Substitutions in an antibody Fv against a DUF2188 domain-containing protein

Target, from Microlunatus soli: MAGRKFHVTQAGQRWQIEVDGVMISEHDTQTGAVSLARQRAQAEVPSEVLVHGADGQIYDTASYSGDRFGHSHSQQPGPNEARRCQG

Starting antibody: VH: QVQLVQSGAEVKKPGASVKLSCKASGFDIRYLILSWVRQAPGQGLEWMGEIDAAYGKINYAQKFQGRVTITADTSTSTAYMELSSLRSEDTAVYYCARAVIYVFDDDDDPEKGFIASWGQGTLVTVSS VL: DIQMTQSPSSLSASVGDKVTITCHASQGIDGGLAWYQQKPGKAPKPLIYAASRLRSGVPSRFSGGGSGADYTLTISSLQPEDFATYYCQQAFNPPYTFGQGTKVEIK

Predicted structure:
Amino acid sequence: MAGRKFHVTQAGQRWQIEVDGVMISEHDTQTGAVSLARQRAQAEVPSEVLVHGADGQIYDTASYSGDRFGHSHSQQPGPNEARRCQG
Amino acid sequence: QVQLVQSGAEVKKPGASVKLSCKASGFDIRYLILSWVRQAPGQGLEWMGEIDAAYGKINYAQKFQGRVTITADTSTSTAYMELSSLRSEDTAVYYCARAVIYVFDDDDDPEKGFIASWGQGTLVTVSS
Amino acid sequence: DIQMTQSPSSLSASVGDKVTITCHASQGIDGGLAWYQQKPGKAPKPLIYAASRLRSGVPSRFSGGGSGADYTLTISSLQPEDFATYYCQQAFNPPYTFGQGTKVEIK
């Protein structure tokens, strides 16, 4: 079942959370944006957080469901956090 | 931008109630914070209250507590504001407005109330 | 409730003038301050959020600043289309109160 997608994107020198192409919040840091996006996604399962780098590529994803919420492996996705995708 | 389309002008007698609508065109209001702000003729802006549909959280300005009811219907993507026990001083243009969360630096305690878009306003006239 | 006080209540200025409007909060609001422009018969238009951040499409002659309890809106070179009333609003704690407004009139 497809869940709600929370996109973390860069807008100029700031970051935003988008749902269906609409900005729902703006953040001074990518870390702050990811933190709130994960909080929102965990409250509305099934859901997904997709983190975009400055070039628009998705570097990190997290998927949430009731079954996996208590098991952290599915909540620590991707090498994007370990690879700095700075242009 | 989210477009907010408000219901038409109303004329009411003192003591009546009015229920205004605000439709978020083409977007699911459960991801929006919607505020109601009024402006009496020749006067400034006055914040009345808000609904955070994501969490079902409602805040009212104390001045309106007990007279104002703000609701949302996610199936129609429409917010409502009802004001009861109307008086002539309630004559005003009533705006719905979309607020955007802004979070400073690494603070997880978000700031609210930064209005990003306004509806066109609804004139409510209260007269005998 | 956080009380917001704007100064001046009104002013007259010529095209090309620098205009500064101040907004004082009754307590610190940590940059949770927005500015709006309203022309007669129209809904307010967002100008600045988070004290200094320009909304998309707002001309660069507009700028915001300040911290703590004291904030400013500056128009570096006033244009004829800038005739309007300007409102500050704190977004720190509900109720998210507005200043009383500053009417800017072109001489």

The site spans strand residues R4, F6, R14, V19 and V22 to H27, helix residues around R40, and loop residues including D28 and E44. H: and L: mark the antibody's heavy and light chains, each numbered sequentially; unprefixed residues belong to the target. Every structure and ranking here comes from computer prediction, with nothing measured in the laboratory. Each step modifies the parent, the best design so far.

Step 1. Q: What follows from H: F to L at position 27, D to Y at position 28, Y to R at position 31 and Y to R at position 102? A: The design ranks far worse, with no reliable placement on the target. In CDR-H1, H:D28 and H:Y31 contact R4 in the parent, while H:Y102 in CDR-H3 contacts R14. Putting arginines near these positive residues may cause repulsion.

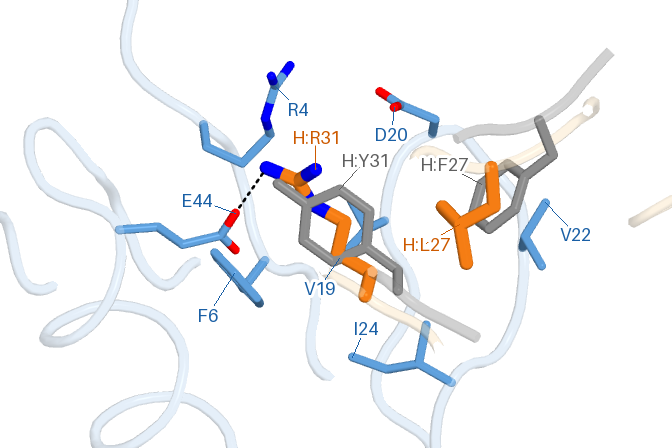
H: Y to R at position 31 and F to L at position 27 near R4, F6, V19 and V22, with old side chains gray, new ones orange and target residues blue. Each close-up shows one of several predicted models, with close polar atoms joined by dashes; the discussion ignores those that don't recur across predictions.

Step 2. Q: How about H: D to K at position 28, Y to H at position 31 and A to E at position 54? A: The modelled interaction gets weaker, and the pose moves. H:K28 replaces a salt bridge to R4 with like charges, and H:H31 loses contact with E44. In CDR-H2, H:E54 pairs with R40 but also approaches negative E44, which may offset that gain.

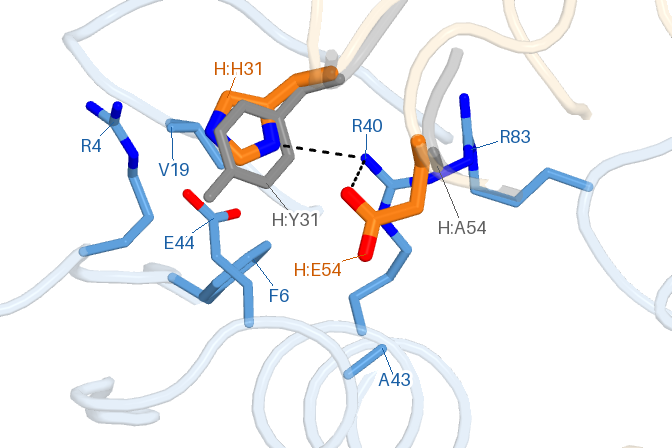
H: Y to H at position 31 and A to E at position 54 near R4, R40 and E44, with the old binder overlaid on the new pose.

Step 3. Q: What comes of H: Y to V at position 31, I to L at position 101 and Y to V at position 102? A: This ranks far better and becomes the parent. H:V31 gives up hydrogen bonds to R4 and E44 but still rests against R4, F6 and V19. H:V102 loses the tyrosine's bonds to R14 and D28. H:L101 extends its backbone pairing from E26 to I24, and L:R53 gains a salt bridge to E26. Smaller side chains may let CDR-H3 settle against the strand, though the substitutions share the credit.

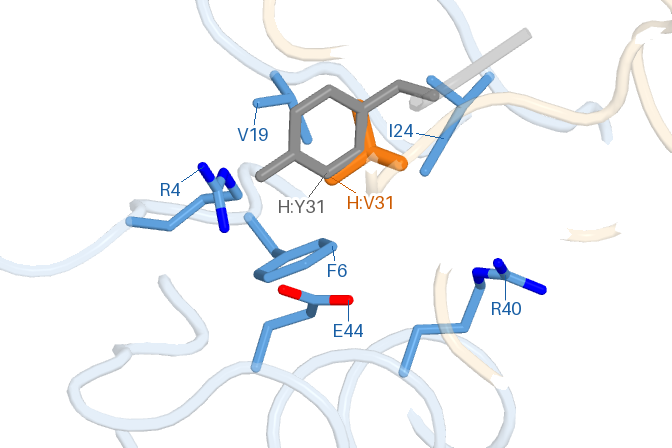
H: Y to V at position 31 beside R4, F6, V19 and E44.

Step 4. Q: What happens with H: V to Y at position 31, A to I at position 54, Y to N at position 55 and V to I at position 103? A: It ranks worse. H:Y31 recovers its hydrogen bonds, but H:L101 loses its backbone bond to I24, suggesting that bulk at 31 hinders strand pairing. H:I54 touches R40 instead of E44, H:N55 leaves A43, and H:I103 keeps the valine's contacts.

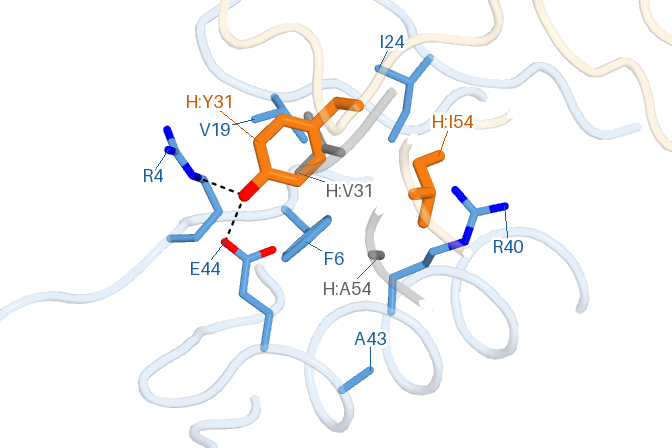
H: V to Y at position 31 and A to I at position 54 near R4, F6, R40 and E44.

Step 5. Q: What is the effect of H: R to S at position 30, L to H at position 32, A to V at position 54 and F to S at position 104? A: The modelled interaction gets stronger, giving a new parent. H:S30 gives up a salt bridge to E44 but hydrogen-bonds to R4, where arginine brought like charges together. H:H32 reaches V22 and I24, which leucine did not hold, and H:V54 touches R40 as well as E44. Position 104 still only grazes D28. Charge relief and added packing plausibly both help.

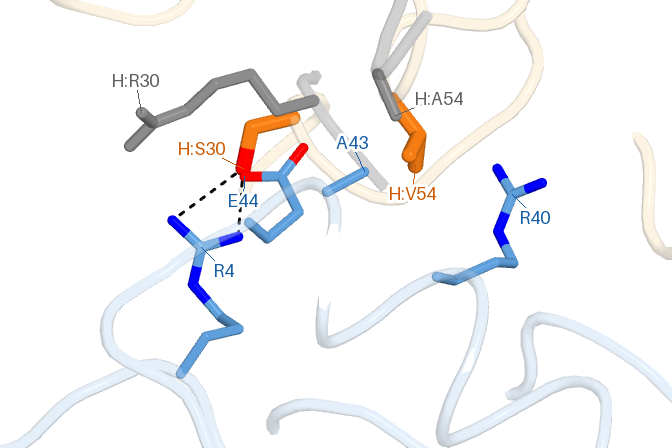
H: R to S at position 30 and A to V at position 54 near R4, R40 and E44.

Step 6. Q: How does the design fare with H: R to T at position 98, V to F at position 102 and S to E at position 104, plus L: Y to F at position 49? A: It ranks worse. At the base of CDR-H3, H:T98 loses arginine's contact with V22 and hydrogen bond to the M23 backbone. Framework L:F49 lacks the hydroxyl that bonded to E26, and H:E104 brings negative charge near D28. New packing of H:F102 against R14 and E26 apparently cannot compensate.

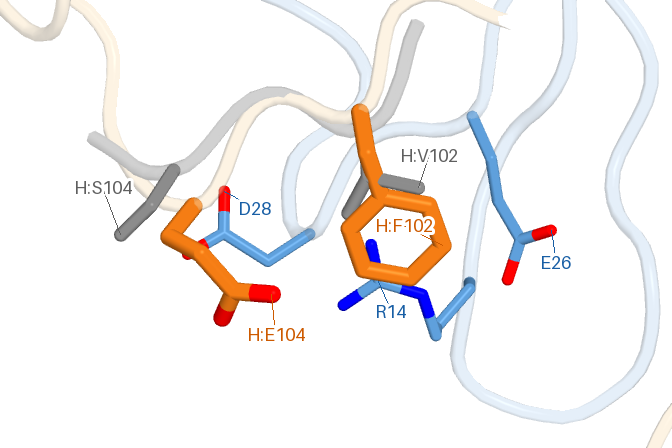
H: V to F at position 102 and S to E at position 104 near R14, E26 and D28.

Step 7. Q: What about H: V to D at position 31, V to R at position 54, V to W at position 100 and L to S at position 101? A: The result ranks far worse and has no dependable pose. The parent's nonpolar side chains meet F6 and V19 (position 31), R40 (54), M23 and I24 (100), and S25 (101). Charge, bulk or lost packing could each disrupt that fit.

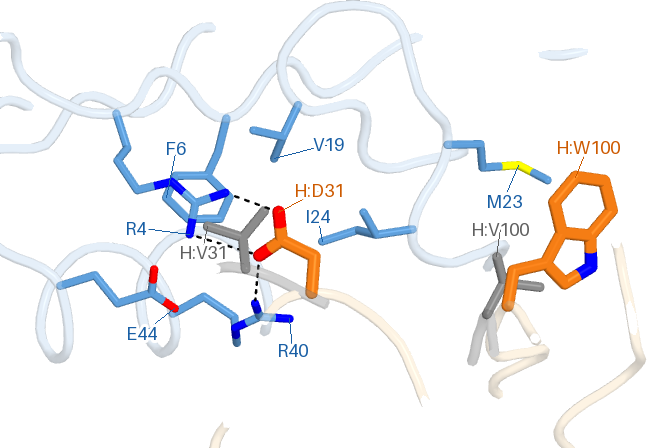
H: V to D at position 31 and V to W at position 100 near F6, V19, M23 and I24.

Step 8. Q: What results from H: S to D at position 30, I to V at position 33 and Y to G at position 55? A: The ranking is about level, so the parent stays. H:D30 trades a hydrogen bond to R4 for a salt bridge but sits near E44, effects that may cancel. Position 33 still just brushes R40. H:G55 loses contact with A43, which appears dispensable here.

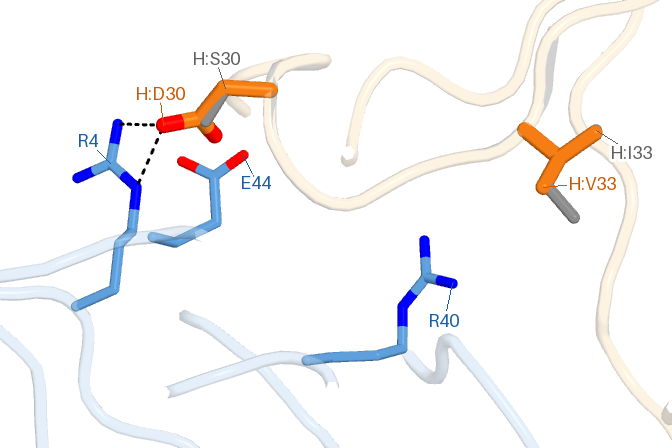
H: S to D at position 30 and I to V at position 33 near R4, R40 and E44.

Step 9. Q: Where do H: F to N at position 27, Y to K at position 55 and R to W at position 98 lead? A: To a weaker modelled interaction. H:N27 keeps V22 and adds a hydrogen bond to the V19 backbone. However, H:K55 trades contact with A43 for a positive charge near R40, and H:W98 touches V22 without bonding to M23. Either could explain the decline.

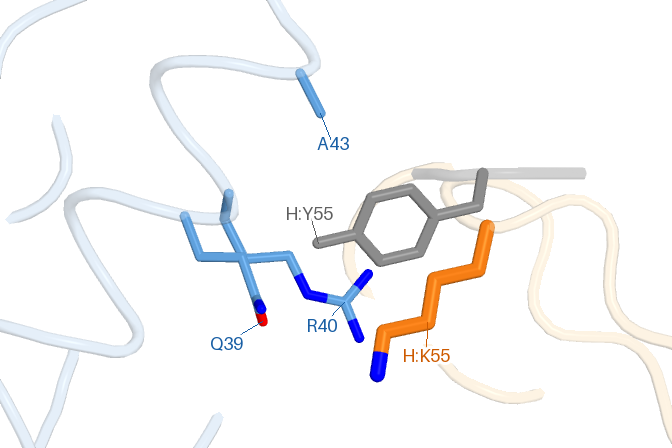
H: Y to K at position 55 near Q39, R40 and A43.

Step 10. Q: What follows from H: S to G at position 30, D to H at position 52 and A to P at position 53, plus L: R to K at position 53? A: The design ranks worse, in a shifted pose. H:G30 loses the hydrogen bond to R4, H:H52 reduces the R40 salt bridge to a hydrogen bond, and H:P53 gives up a faint contact with E44. In CDR-L2, L:K53 pairs with D28 but no longer E26. These polar losses probably add up.

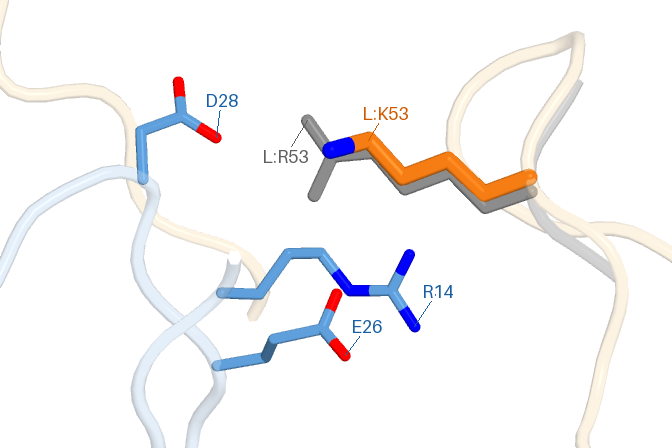
L: R to K at position 53 near R14, E26 and D28, with the old binder overlaid on the new pose.

Step 11. Q: How about H: V to T at position 103, plus L: Y to L at position 49 and R to W at position 53? A: The modelled interaction is essentially unchanged, and the parent is kept. H:T103 loses the backbone bond to D28 but hydrogen-bonds to H27. L:L49 leaves E26. L:W53 exchanges salt bridges for broad packing across R14 and E26 to D28, and removes a positive charge beside R14. Gains and losses seem to balance.

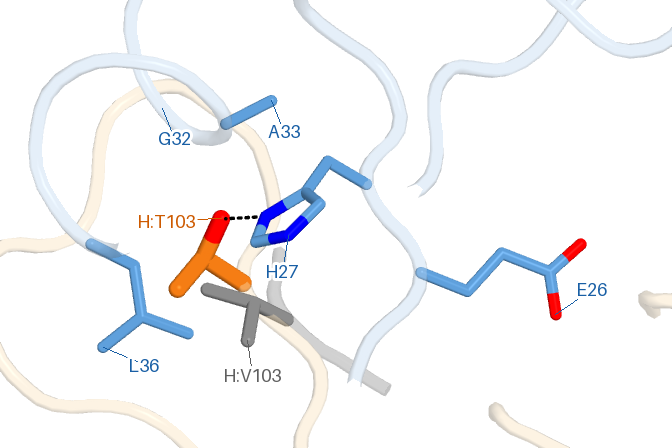
H: V to T at position 103 near E26, H27 and L36.

Step 12. Q: What comes of H: H to L at position 32, D to G at position 52 and R to Y at position 98? A: It ranks worse. H:L32 only skims V22 and I24, H:G52 has no charge to pair with R40, and H:Y98 keeps V22 but loses the M23 backbone bond. Each change loosens a contact, so the cost cannot be assigned to one.

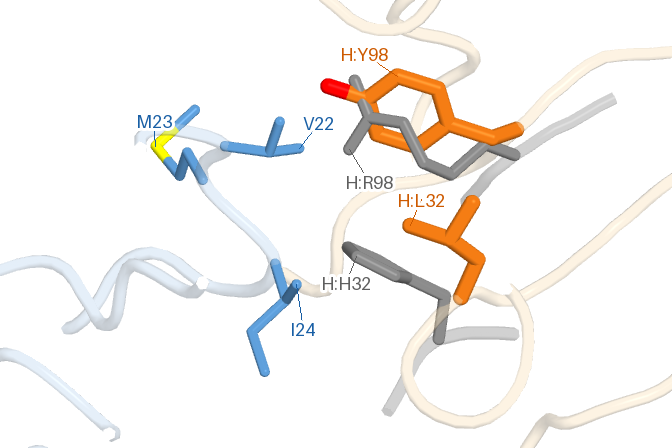
H: R to Y at position 98 and H to L at position 32 beside V22, M23 and I24.

Step 13. Q: What happens with H: S to R at position 30, V to D at position 54 and D to L at position 105, plus L: R to N at position 53? A: The modelled interaction gets much weaker. H:R30 puts positive charge back beside R4. H:D54 pairs with R40 but lies near E44, and H:D52 loses its own bridge to R40, suggesting competition. H:L105 swaps a hydrogen bond to T29 for a backbone bond to D28, while L:N53 forfeits the salt bridges to E26 and D28.

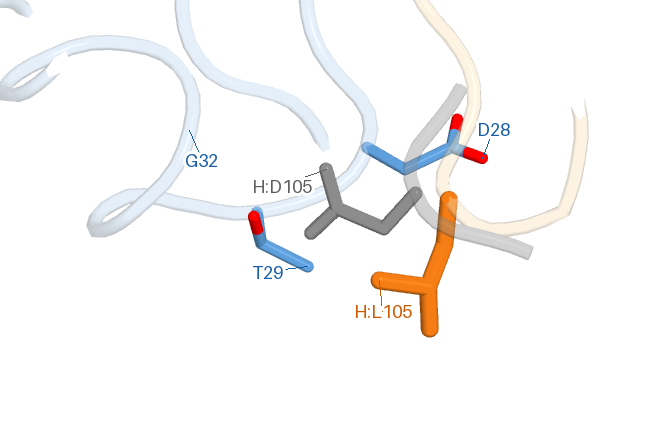
H: D to L at position 105 near D28 and T29.

Step 14. Q: What is the effect of H: S to R at position 30, V to Y at position 31 and Y to N at position 55, plus L: D to S at position 30? A: This ranks far worse. H:R30 again sets like charges together at R4, and H:N55 leaves A43. H:Y31 keeps the valine's packing and adds a hydrogen bond to R4, so its contacts reveal no penalty. Position 30 in CDR-L1 holds no lasting contact either way. Repulsion at R4 is a likely contributor.

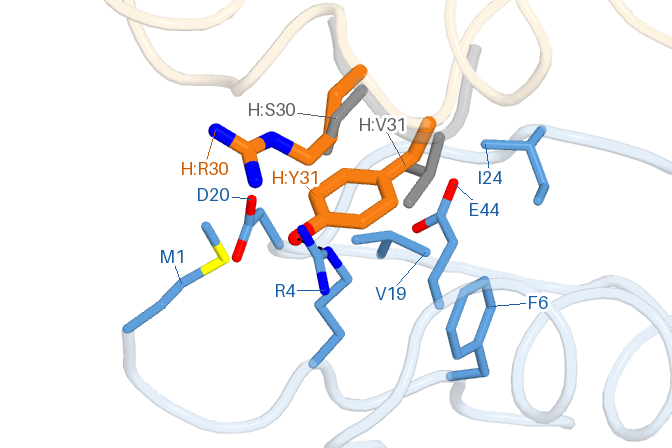
H: V to Y at position 31 and S to R at position 30 near R4, F6, V19 and E44.

Step 15. Q: How does the design fare with H: F to D at position 27, D to Y at position 52, R to L at position 98 and S to T at position 104? A: It ranks far worse, and the pose changes. H:D27 replaces packing against V22 with a negative charge near D20. H:Y52 contacts R40 without a salt bridge, and H:L98 loses V22 and M23. The closer contact of H:T104 with D28 seems a poor return.

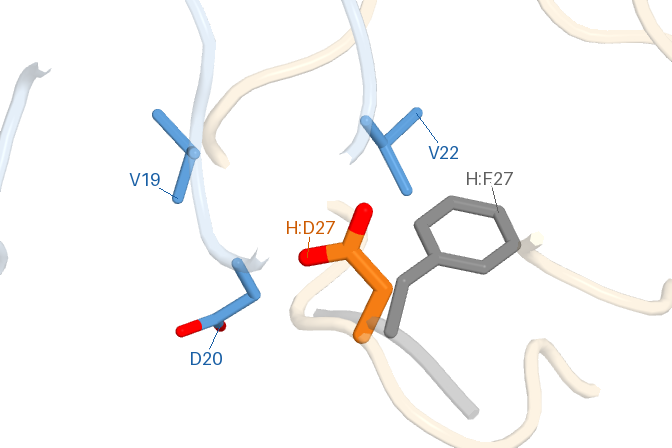
H: F to D at position 27 near V19, D20 and V22.

Step 16. Q: What results from H: S to I at position 104 and D to E at position 105, plus L: R to K at position 55? A: It ranks about the same despite a shifted pose, so the parent remains. H:I104 now rests against D28, while H:E105 loses the hydrogen bond to T29. Position 55 in CDR-L2 makes no lasting contact with either side chain. This stretch of CDR-H3 appears fairly tolerant.

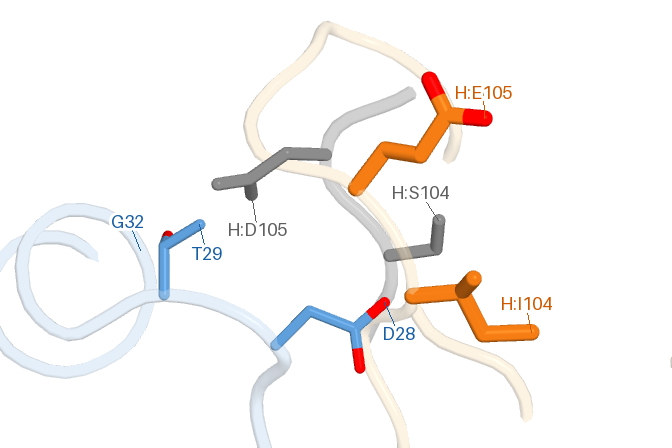
H: D to E at position 105 and S to I at position 104 near D28 and T29.

The best design carries the substitutions of steps 3 and 5, ranks far better than the start and has a confidently predicted interface. Its sequence is: VH: QVQLVQSGAEVKKPGASVKLSCKASGFDISVHILSWVRQAPGQGLEWMGEIDAVYGKINYAQKFQGRVTITADTSTSTAYMELSSLRSEDTAVYYCARAVLVVSDDDDDPEKGFIASWGQGTLVTVSS VL: DIQMTQSPSSLSASVGDKVTITCHASQGIDGGLAWYQQKPGKAPKPLIYAASRLRSGVPSRFSGGGSGADYTLTISSLQPEDFATYYCQQAFNPPYTFGQGTKVEIK

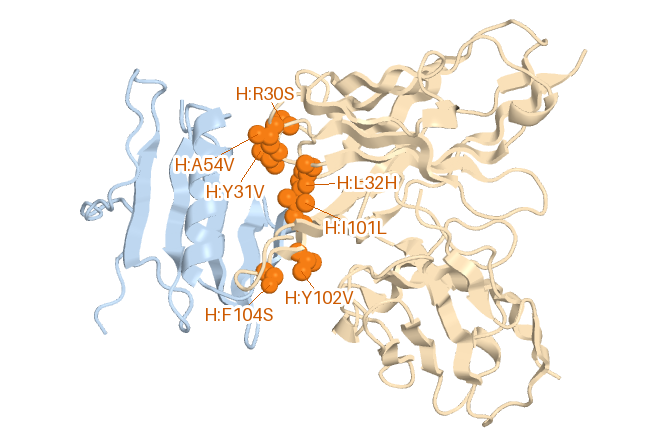
The final complex, with the target pale blue, the binder pale orange and side chains that differ from the start as orange spheres.

What does this target want? The predictions favor a CDR-H3 whose backbone pairs with I24, E26 and D28 through H:L101 and H:V103, with compact aliphatic side chains from 100 to 103. They favor valine at H:31 against F6 and V19, H:F27 and H:H32 against V22, and valine at H:54 between R40 and E44. The polar anchors are H:D28 and H:S30 for R4, H:D52 for R40, and H:R98 for the M23 backbone. L:Y49 and L:R53 engage E26, though a combination including tryptophan at L:53 does about as well.

The predictions disfavor positive charge facing R4 or R40, acids at H:27 or H:54, large residues at H:31 or H:102, and replacing H:D52 or H:R98. Because every step changes several residues, these preferences are inferred from combinations.